Editing a minibinder against a DUF995 domain-containing protein

The starting design was a helical minibinder of 76 residues, modelled against a DUF995 domain-containing protein from Rhodobacterales. It lay across the target's strands and neighbouring loops, touching them with its first, second and fourth helices and with short connecting loops.

Target sequence: MAVAGGWMSWHSHFMRMFAFIFFALVPSLAHAAMTAEEFDAYTKGKTFIYGAGGAPYGIEQYLDNRRVRWSFVEGECQEGEWFEEDGLICFVYDTEPEPQCWSFEAGPDGLIARFENDPTEVELYEAGQSETPLICPGPDVGV

Starting design: DDEEIERLFRKFGNFESFLEALPAIARMFGYDPDDPEVAKLSPQEQLERALNTFFERFGGNLSDEAKERILARIRQ

Predicted complex (target, then binder):
Amino acid sequence: MAVAGGWMSWHSHFMRMFAFIFFALVPSLAHAAMTAEEFDAYTKGKTFIYGAGGAPYGIEQYLDNRRVRWSFVEGECQEGEWFEEDGLICFVYDTEPEPQCWSFEAGPDGLIARFENDPTEVELYEAGQSETPLICPGPDVGV
Amino acid sequence: DDEEIERLFRKFGNFESFLEALPAIARMFGYDPDDPEVAKLSPQEQLERALNTFFERFGGNLSDEAKERILARIRQ
Repeated sequence: MAVAGGWMSWHSHFMRMFAFIFFALVPSLAHAAMTAEEFDAYTKGKTFIYGAGGAPYGIEQYLDNRRVRWSFVEGECQEGEWFEEDGLICFVYDTEPEPQCWSFEAGPDGLIARFENDPTEVELYEAGQSETPLICPGPDVGV
Repeated sequence: DDEEIERLFRKFGNFESFLEALPAIARMFGYDPDDPEVAKLSPQEQLERALNTFFERFGGNLSDEAKERILARIRQ
């Protein structure tokens, strides 16, 4: 019975074991997470629409000095900042004390972000980008 | 062209999901449905105003032909 181990695994054309080997040999499909410098260069001065599951999720404006303005669709604006920690891009908002940390990568159609506090929850993607500021009503900022 | 607008719609799932999201996104960039000048418009005209706001803010990569085709599609 010489065909079970190495031969069947090698000829996994009957059992699709080749997908396992090829998956391990093609790590280029797994893009590395963006560094803070790459993320800053990509996002600074822009406003991004993020989608989840084919629907708009929220909008983030990226300002100088790693400051941000965020709003859920039909939500109120929140202001905060982002920073890098342990290879992640983490966001803190004035109204939210807990950092929300994401791994970002540049895909062929723009940013892909995975929530790292709970990676099974939601993956966001770039649905659009603009140089136009997010409109946040507020008497103190003159918008 | 059709490929250009399909790339846009795919970002929102499909054309109908794009239209459903459009007024809410546009409000965040200056579309104000509570403005008396907007509120007096028909629902179709309000949707076109929201679309034009979206084009002004996020349509930089869309050709004029693509914008016209999207506009024609919502009028059907």

In the binder's first helix, K11 hydrogen-bonded to the backbone of target D109 and E126, used its own backbone to bond with Y125, and rested against A127. Binder F12, A21 and I25 gathered around target P56, while binder G13 made a backbone-to-backbone hydrogen bond with target G54. Further along, binder A24 touched target E74, and binder M28 and F29 covered a largely nonpolar patch that included target I59 and L134. From the fourth helix, R57 and F58 met target I49 and the stretch from G128 to T132.

All structures and outcomes here come from computational prediction, and none was measured. Each variant was made from the best design so far, called the incumbent, and compared with it.

F58→M, in the binder's fourth helix, ranked about the same as the starting design. Methionine lay against target I49, G128, Q129 and S130, just as phenylalanine had, while binder F29 gained contact with target I49 and lost it with L134. A flexible nonpolar chain could apparently stand in for the aromatic ring. The edit was not kept.

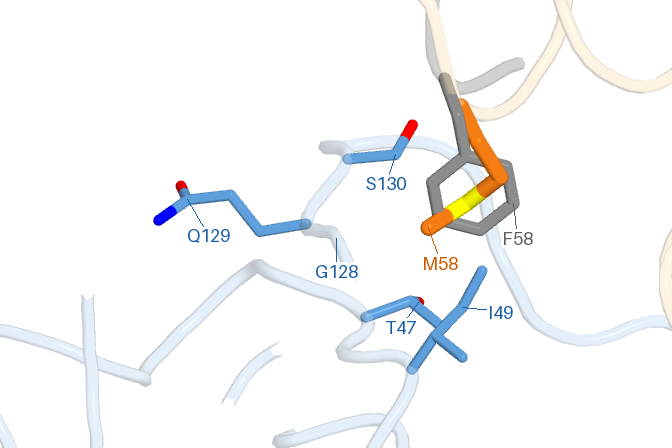
F58→M near target I49 and G128 to S130, with the old side chain in gray, the new one in orange and target residues in blue. These views use one predicted model apiece and draw its polar contacts as dashes; some don't hold up in repeat predictions, and the text doesn't count them.

F58→L also ranked level with the incumbent. The shorter leucine held on to target I49 but no longer reached G128, Q129 or S130, and binder F29 again let go of target L134. This suggests that nonpolar contact with I49 mattered more than covering the whole neighbouring strand. Phenylalanine stayed.

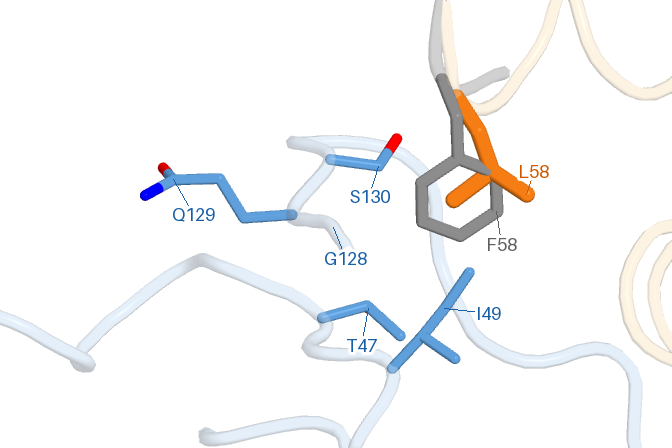
F58→L with target T47, I49, G128, Q129 and S130.

K11→V, in the first helix, ranked worse. Valine sat against target G51, Y125 and A127, but the hydrogen bonds to D109, E126 and Y125 were gone. Lysine can extend its amino group to exposed backbone carbonyls, whereas valine is short and has no side-chain donor, and the new packing probably did not make up the difference.

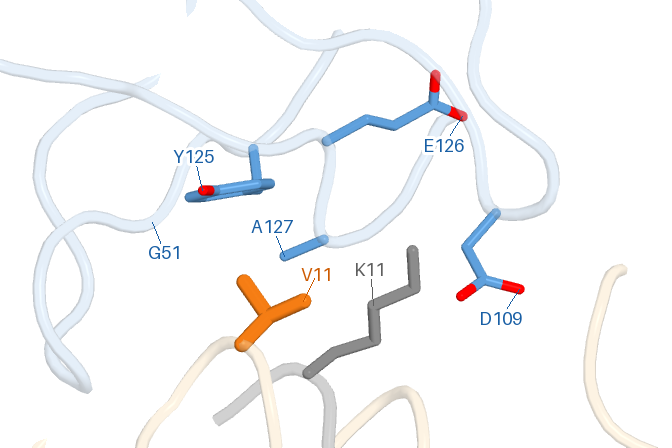
K11→V with target G51, D109, Y125, E126 and A127.

S17→A, in the second helix, left the ranking essentially unchanged and was not adopted. Serine had only grazed target G54, and alanine made no lasting contact with the target. The hydroxyl therefore seemed to contribute little.

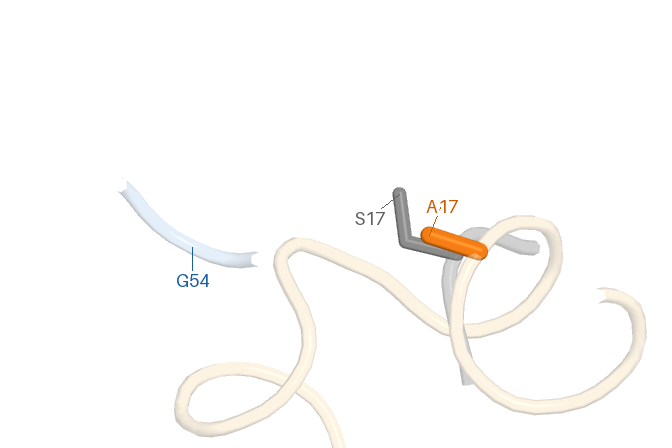
S17→A beside target G54.

With R57→Y, in the fourth helix, the variant ranked about even with the incumbent. Tyrosine, like arginine, lay against target T132 and hydrogen-bonded through its backbone to S130. A main-chain bond needs no particular side chain, which may be why exchanging a positive charge for an aromatic ring did so little. Arginine remained.

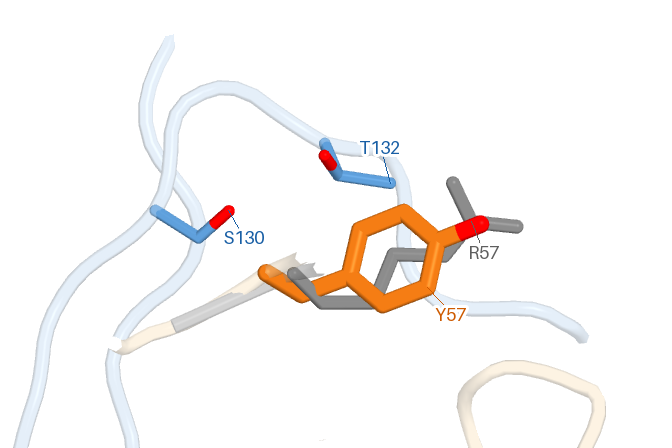
R57→Y with target S130 and T132.

K11→R ranked worse. Arginine preserved the hydrogen bonds to the backbone of target D109 and E126, the bond from its own backbone to Y125 and the contact with A127, and it also pressed against D109. These contacts do not explain the decline. The broad guanidinium group may have fitted less comfortably than lysine's compact tip, and in any case a positive charge was not enough.

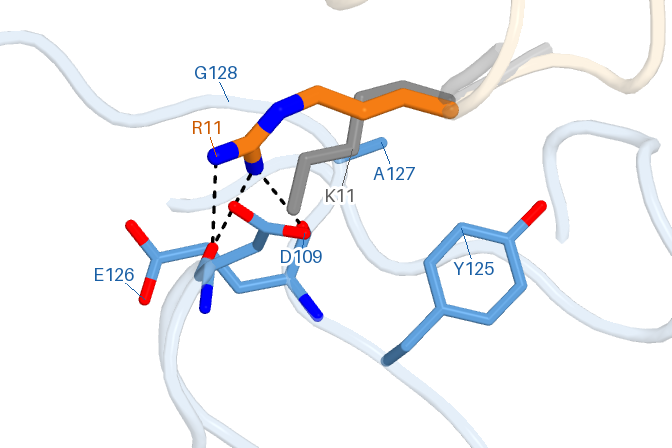
K11→R with target D109 and Y125 to G128.

The F58→Q variant ranked below the incumbent. Glutamine only brushed target I49, G128, Q129 and S130, where phenylalanine had made steady contact, and binder F29 lost target L134. Glutamine is close to methionine in length, so the likelier problem was its polar amide, a poor partner for the hydrocarbon side chain of I49.

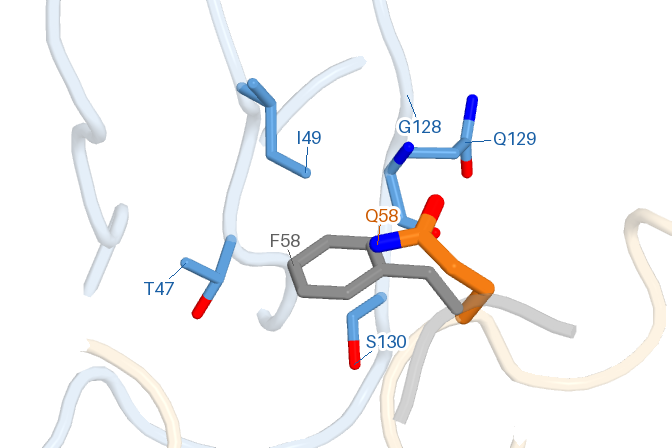
F58→Q with target T47, I49, G128, Q129 and S130.

K11→Y ranked worse as well. The prediction gave no reliable placement for this variant, so its contacts could not be compared with those of lysine at target D109, Y125, E126 and A127. A rigid ring would plausibly struggle to follow the path of a slender, flexible chain.

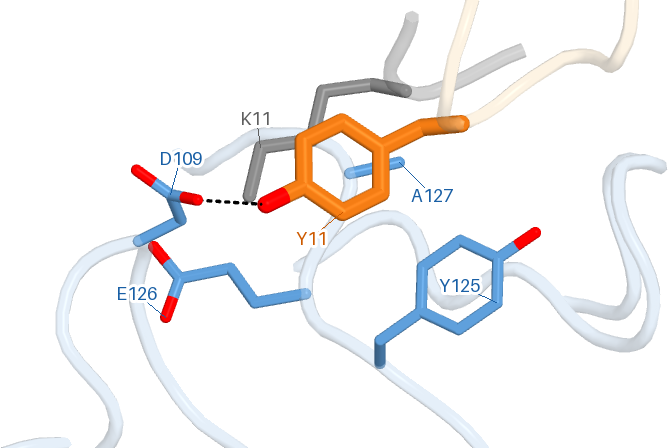
K11→Y with target D109, Y125, E126 and A127.

F29→D, in the loop after the binder's second helix, ranked far worse. Phenylalanine had nestled among target T47, I59, P133 and L134, and with aspartate the binding arrangement became uncertain. The edit removed a large nonpolar surface and introduced a charge that is costly to take out of water, and either could have contributed.

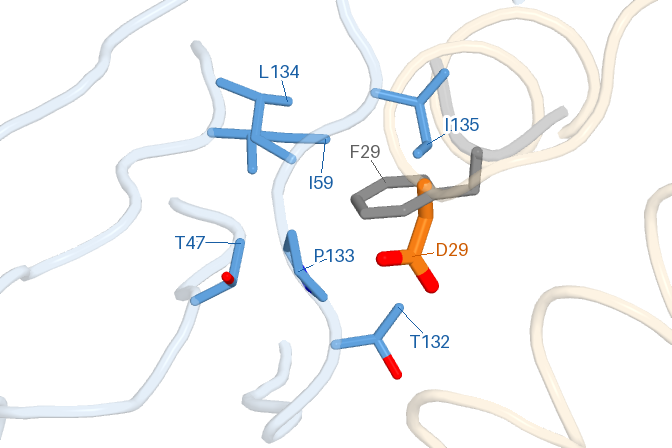
F29→D with target T47, I59 and T132 to I135.

F58→H ranked worse than the incumbent. No dependable model of the complex emerged, so it was unclear what became of the contacts with target I49 and G128 to S130. Histidine is flat and aromatic but much more polar than phenylalanine. Together with the earlier variants, this pointed to nonpolar character, more than ring shape, as the need at this position.

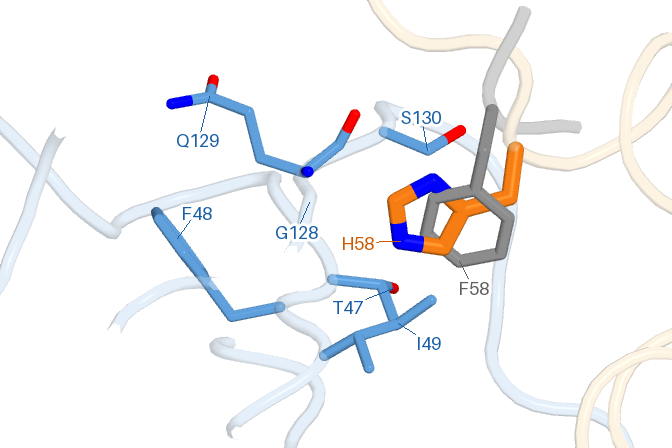
F58→H with target T47 to I49 and G128 to S130.

M28→H, at the end of the second helix, ranked better. Methionine had lain against target I59, S71, V73 and L134. Histidine kept I59 and L134, along with the backbone-to-backbone bond to I135, and gave up the packing on S71 and V73 while forming a hydrogen bond to the backbone of V73. Binder A24 lost its contact with target E74. The ring probably suited this spot because it could cover nonpolar side chains while a nitrogen reached an exposed backbone group, which methionine could not do as well. The variant became the incumbent, and H28 was carried forward.

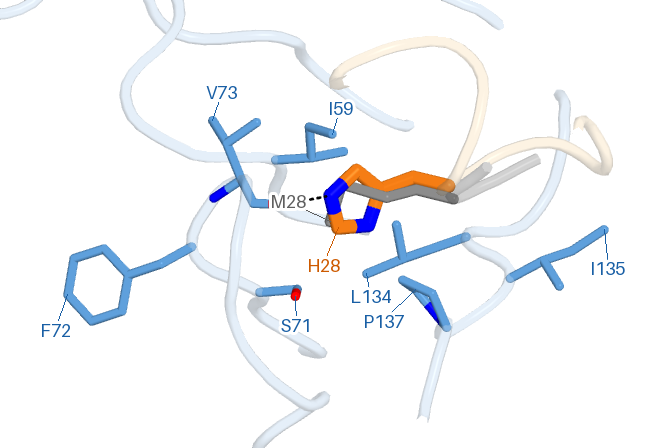
M28→H with target I59, S71 to V73, L134, I135 and P137.

S17→Y ranked about the same as the new incumbent. Neither serine nor tyrosine held a steady contact with the target, and elsewhere a contact between binder F12 and target A127 disappeared. With small and large replacements both neutral, this position appeared to lie outside the working interface. Serine was retained.

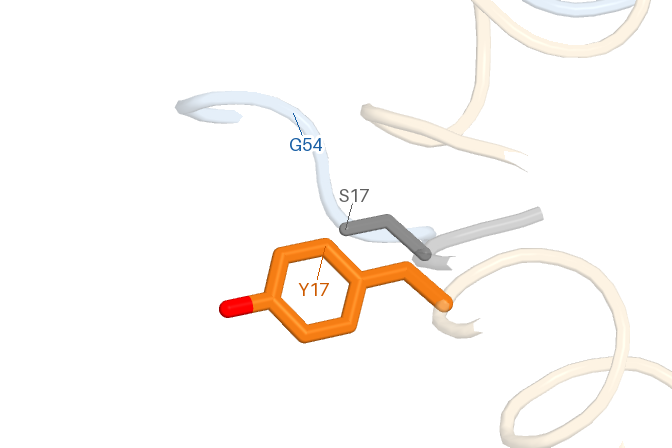
S17→Y beside target G54.

For F58→E, the ranking was far worse. Glutamate touched target G128 and hydrogen-bonded to the backbone of Q129, but it lost the packing on I49, Q129 and S130. Binder F29 picked up a contact with target I49. The new hydrogen bond probably could not repay the cost of putting a carboxylate where only nonpolar side chains had held their rank.

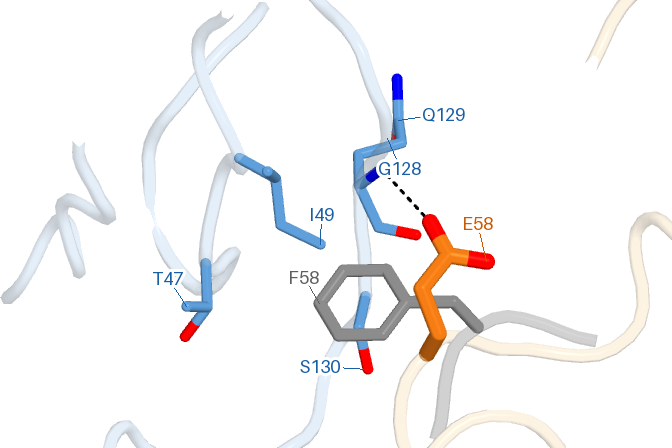
F58→E with target T47, I49, G128, Q129 and S130.

K11→Y, now made on the incumbent carrying H28, ranked far worse. This time the ring could be placed, against target D109, Y125 and A127, and the bond from its backbone to Y125 survived. Lysine's hydrogen bonds to the backbone of D109 and E126 were lost, although binder H28 gained one to the backbone of target I135. The lost bonds may account for part of the drop, but arginine had kept them and still fallen behind, so lysine's shape probably mattered too.

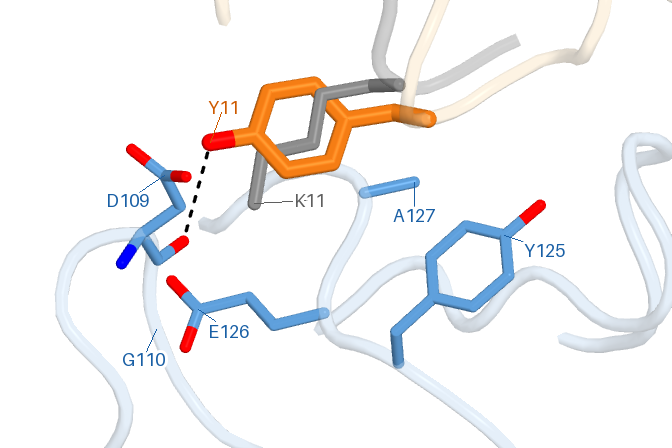
K11→Y with target D109, G110, Y125, E126 and A127.

F15→Y, in the second helix, ranked better. Neither residue made steady contact with the target, so the contacts offer no explanation. The added hydroxyl might have influenced the binder's own packing or its exposure to water, but that is conjecture. This variant took over as the incumbent, carrying Y15 and H28.

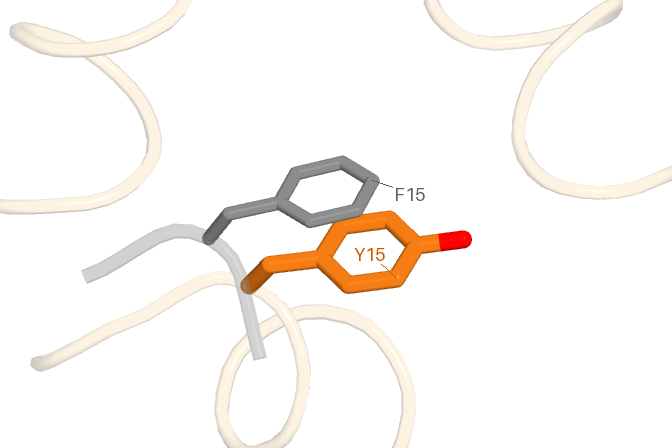
F15→Y, with no target residue near enough to be drawn.

R57→M ranked no differently from the incumbent to any clear degree. Methionine kept arginine's contact with target T132 and the bond from its backbone to S130, and binder F29 gained contact with target L134. As with tyrosine, removing the charge seemed neither to help nor to hurt, and the edit was dropped.

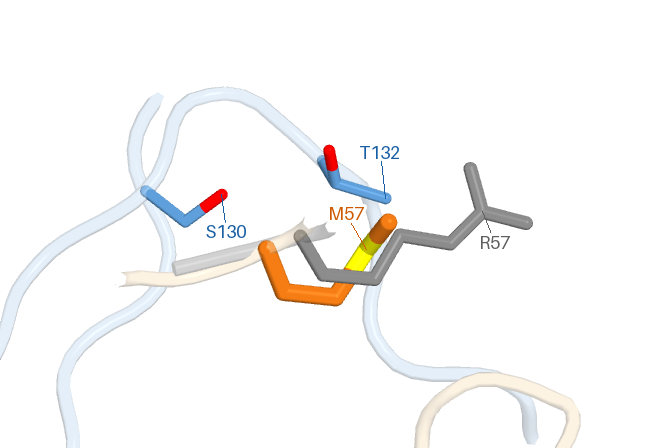
R57→M with target S130 and T132.

R57→V ranked far better. Valine's own contacts matched arginine's, with packing on target T132 and a hydrogen bond from its backbone to S130. The differences lay elsewhere, as binder I25 reached target I49 and binder F29 reached L134. Neither the loss of charge nor the L134 contact is a sufficient explanation, since methionine shared both. One possible reading is that a short, branched side chain let the binder settle more closely onto the target than the longer ones did. V57 joined Y15 and H28 in the incumbent.

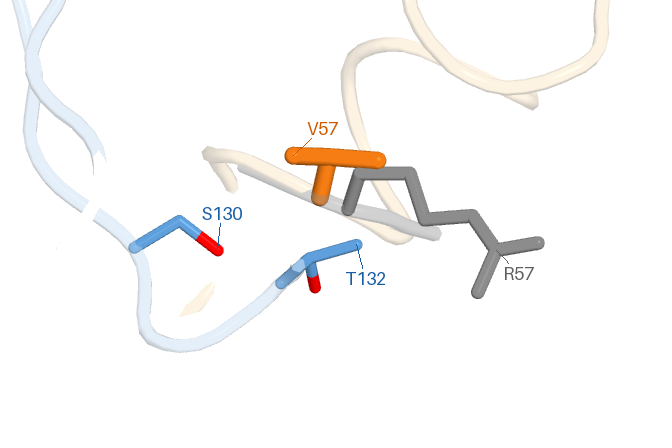
R57→V with target S130 and T132.

F29→I ranked worse. Where phenylalanine had packed against target T47, I59, P133 and L134, isoleucine merely skimmed T132, P133 and I135. Binder F12 gained contact with target I49, while binder K11 lost its packing on target Y125. Being nonpolar was apparently not sufficient here, and the site seemed to need the reach and broad face of the ring.

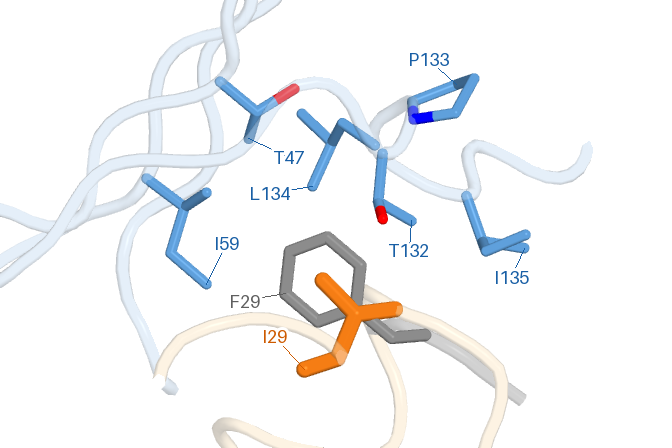
F29→I with target T47, I59 and T132 to I135.

L8→F, in the first helix, ranked about the same and was not kept. Neither side chain touched the target consistently, yet contacts moved elsewhere. Binder A24 and I25 gained target V73, while binder K11 lost its packing on target Y125 and its hydrogen bonds to the backbone of D109 and E126. These gains and losses may have offset each other.

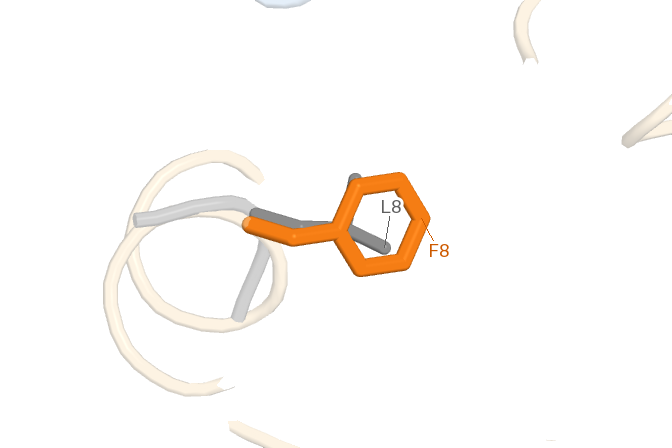
L8→F, with no target residue close enough to appear.

The best design overall carried F15→Y, M28→H and R57→V. It ranked far better than the starting design, and its interface was predicted with confidence.

Final design: DDEEIERLFRKFGNYESFLEALPAIARHFGYDPDDPEVAKLSPQEQLERALNTFFEVFGGNLSDEAKERILARIRQ

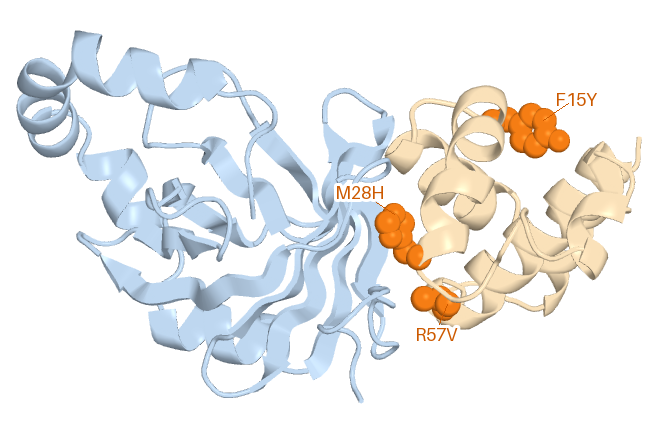
The whole final complex, with the target in pale blue, the binder in pale orange and the side chains that differ from the start as orange spheres.

For this target, the predictions favored a nonpolar centre bordered by hydrogen bonds to the target's backbone. Binder position 29 did best as phenylalanine, spanning target T47, I59, P133 and L134. Position 58 needed a sizeable nonpolar side chain against target I49, with phenylalanine, methionine and leucine ranking alike. Binder A21 and I25 on target P56, I25 on I49, and the backbone bond between binder G13 and target G54 also formed part of the final interface, though these positions were never edited.

Around that centre, the predictions favored lysine at binder position 11, reaching the backbone of target D109 and E126, and histidine at 28, covering target I59 and L134 while bonding to the backbone of V73. At position 57, beside target S130 and T132, compact valine was preferred to longer side chains. Tyrosine at 15 was favored for reasons the contacts did not reveal, and the edits tried at 8 and 17 made little difference. The changes to avoid, on these predictions, were polar or charged residues at 58, a charged or smaller residue at 29, and replacement of K11, even by arginine.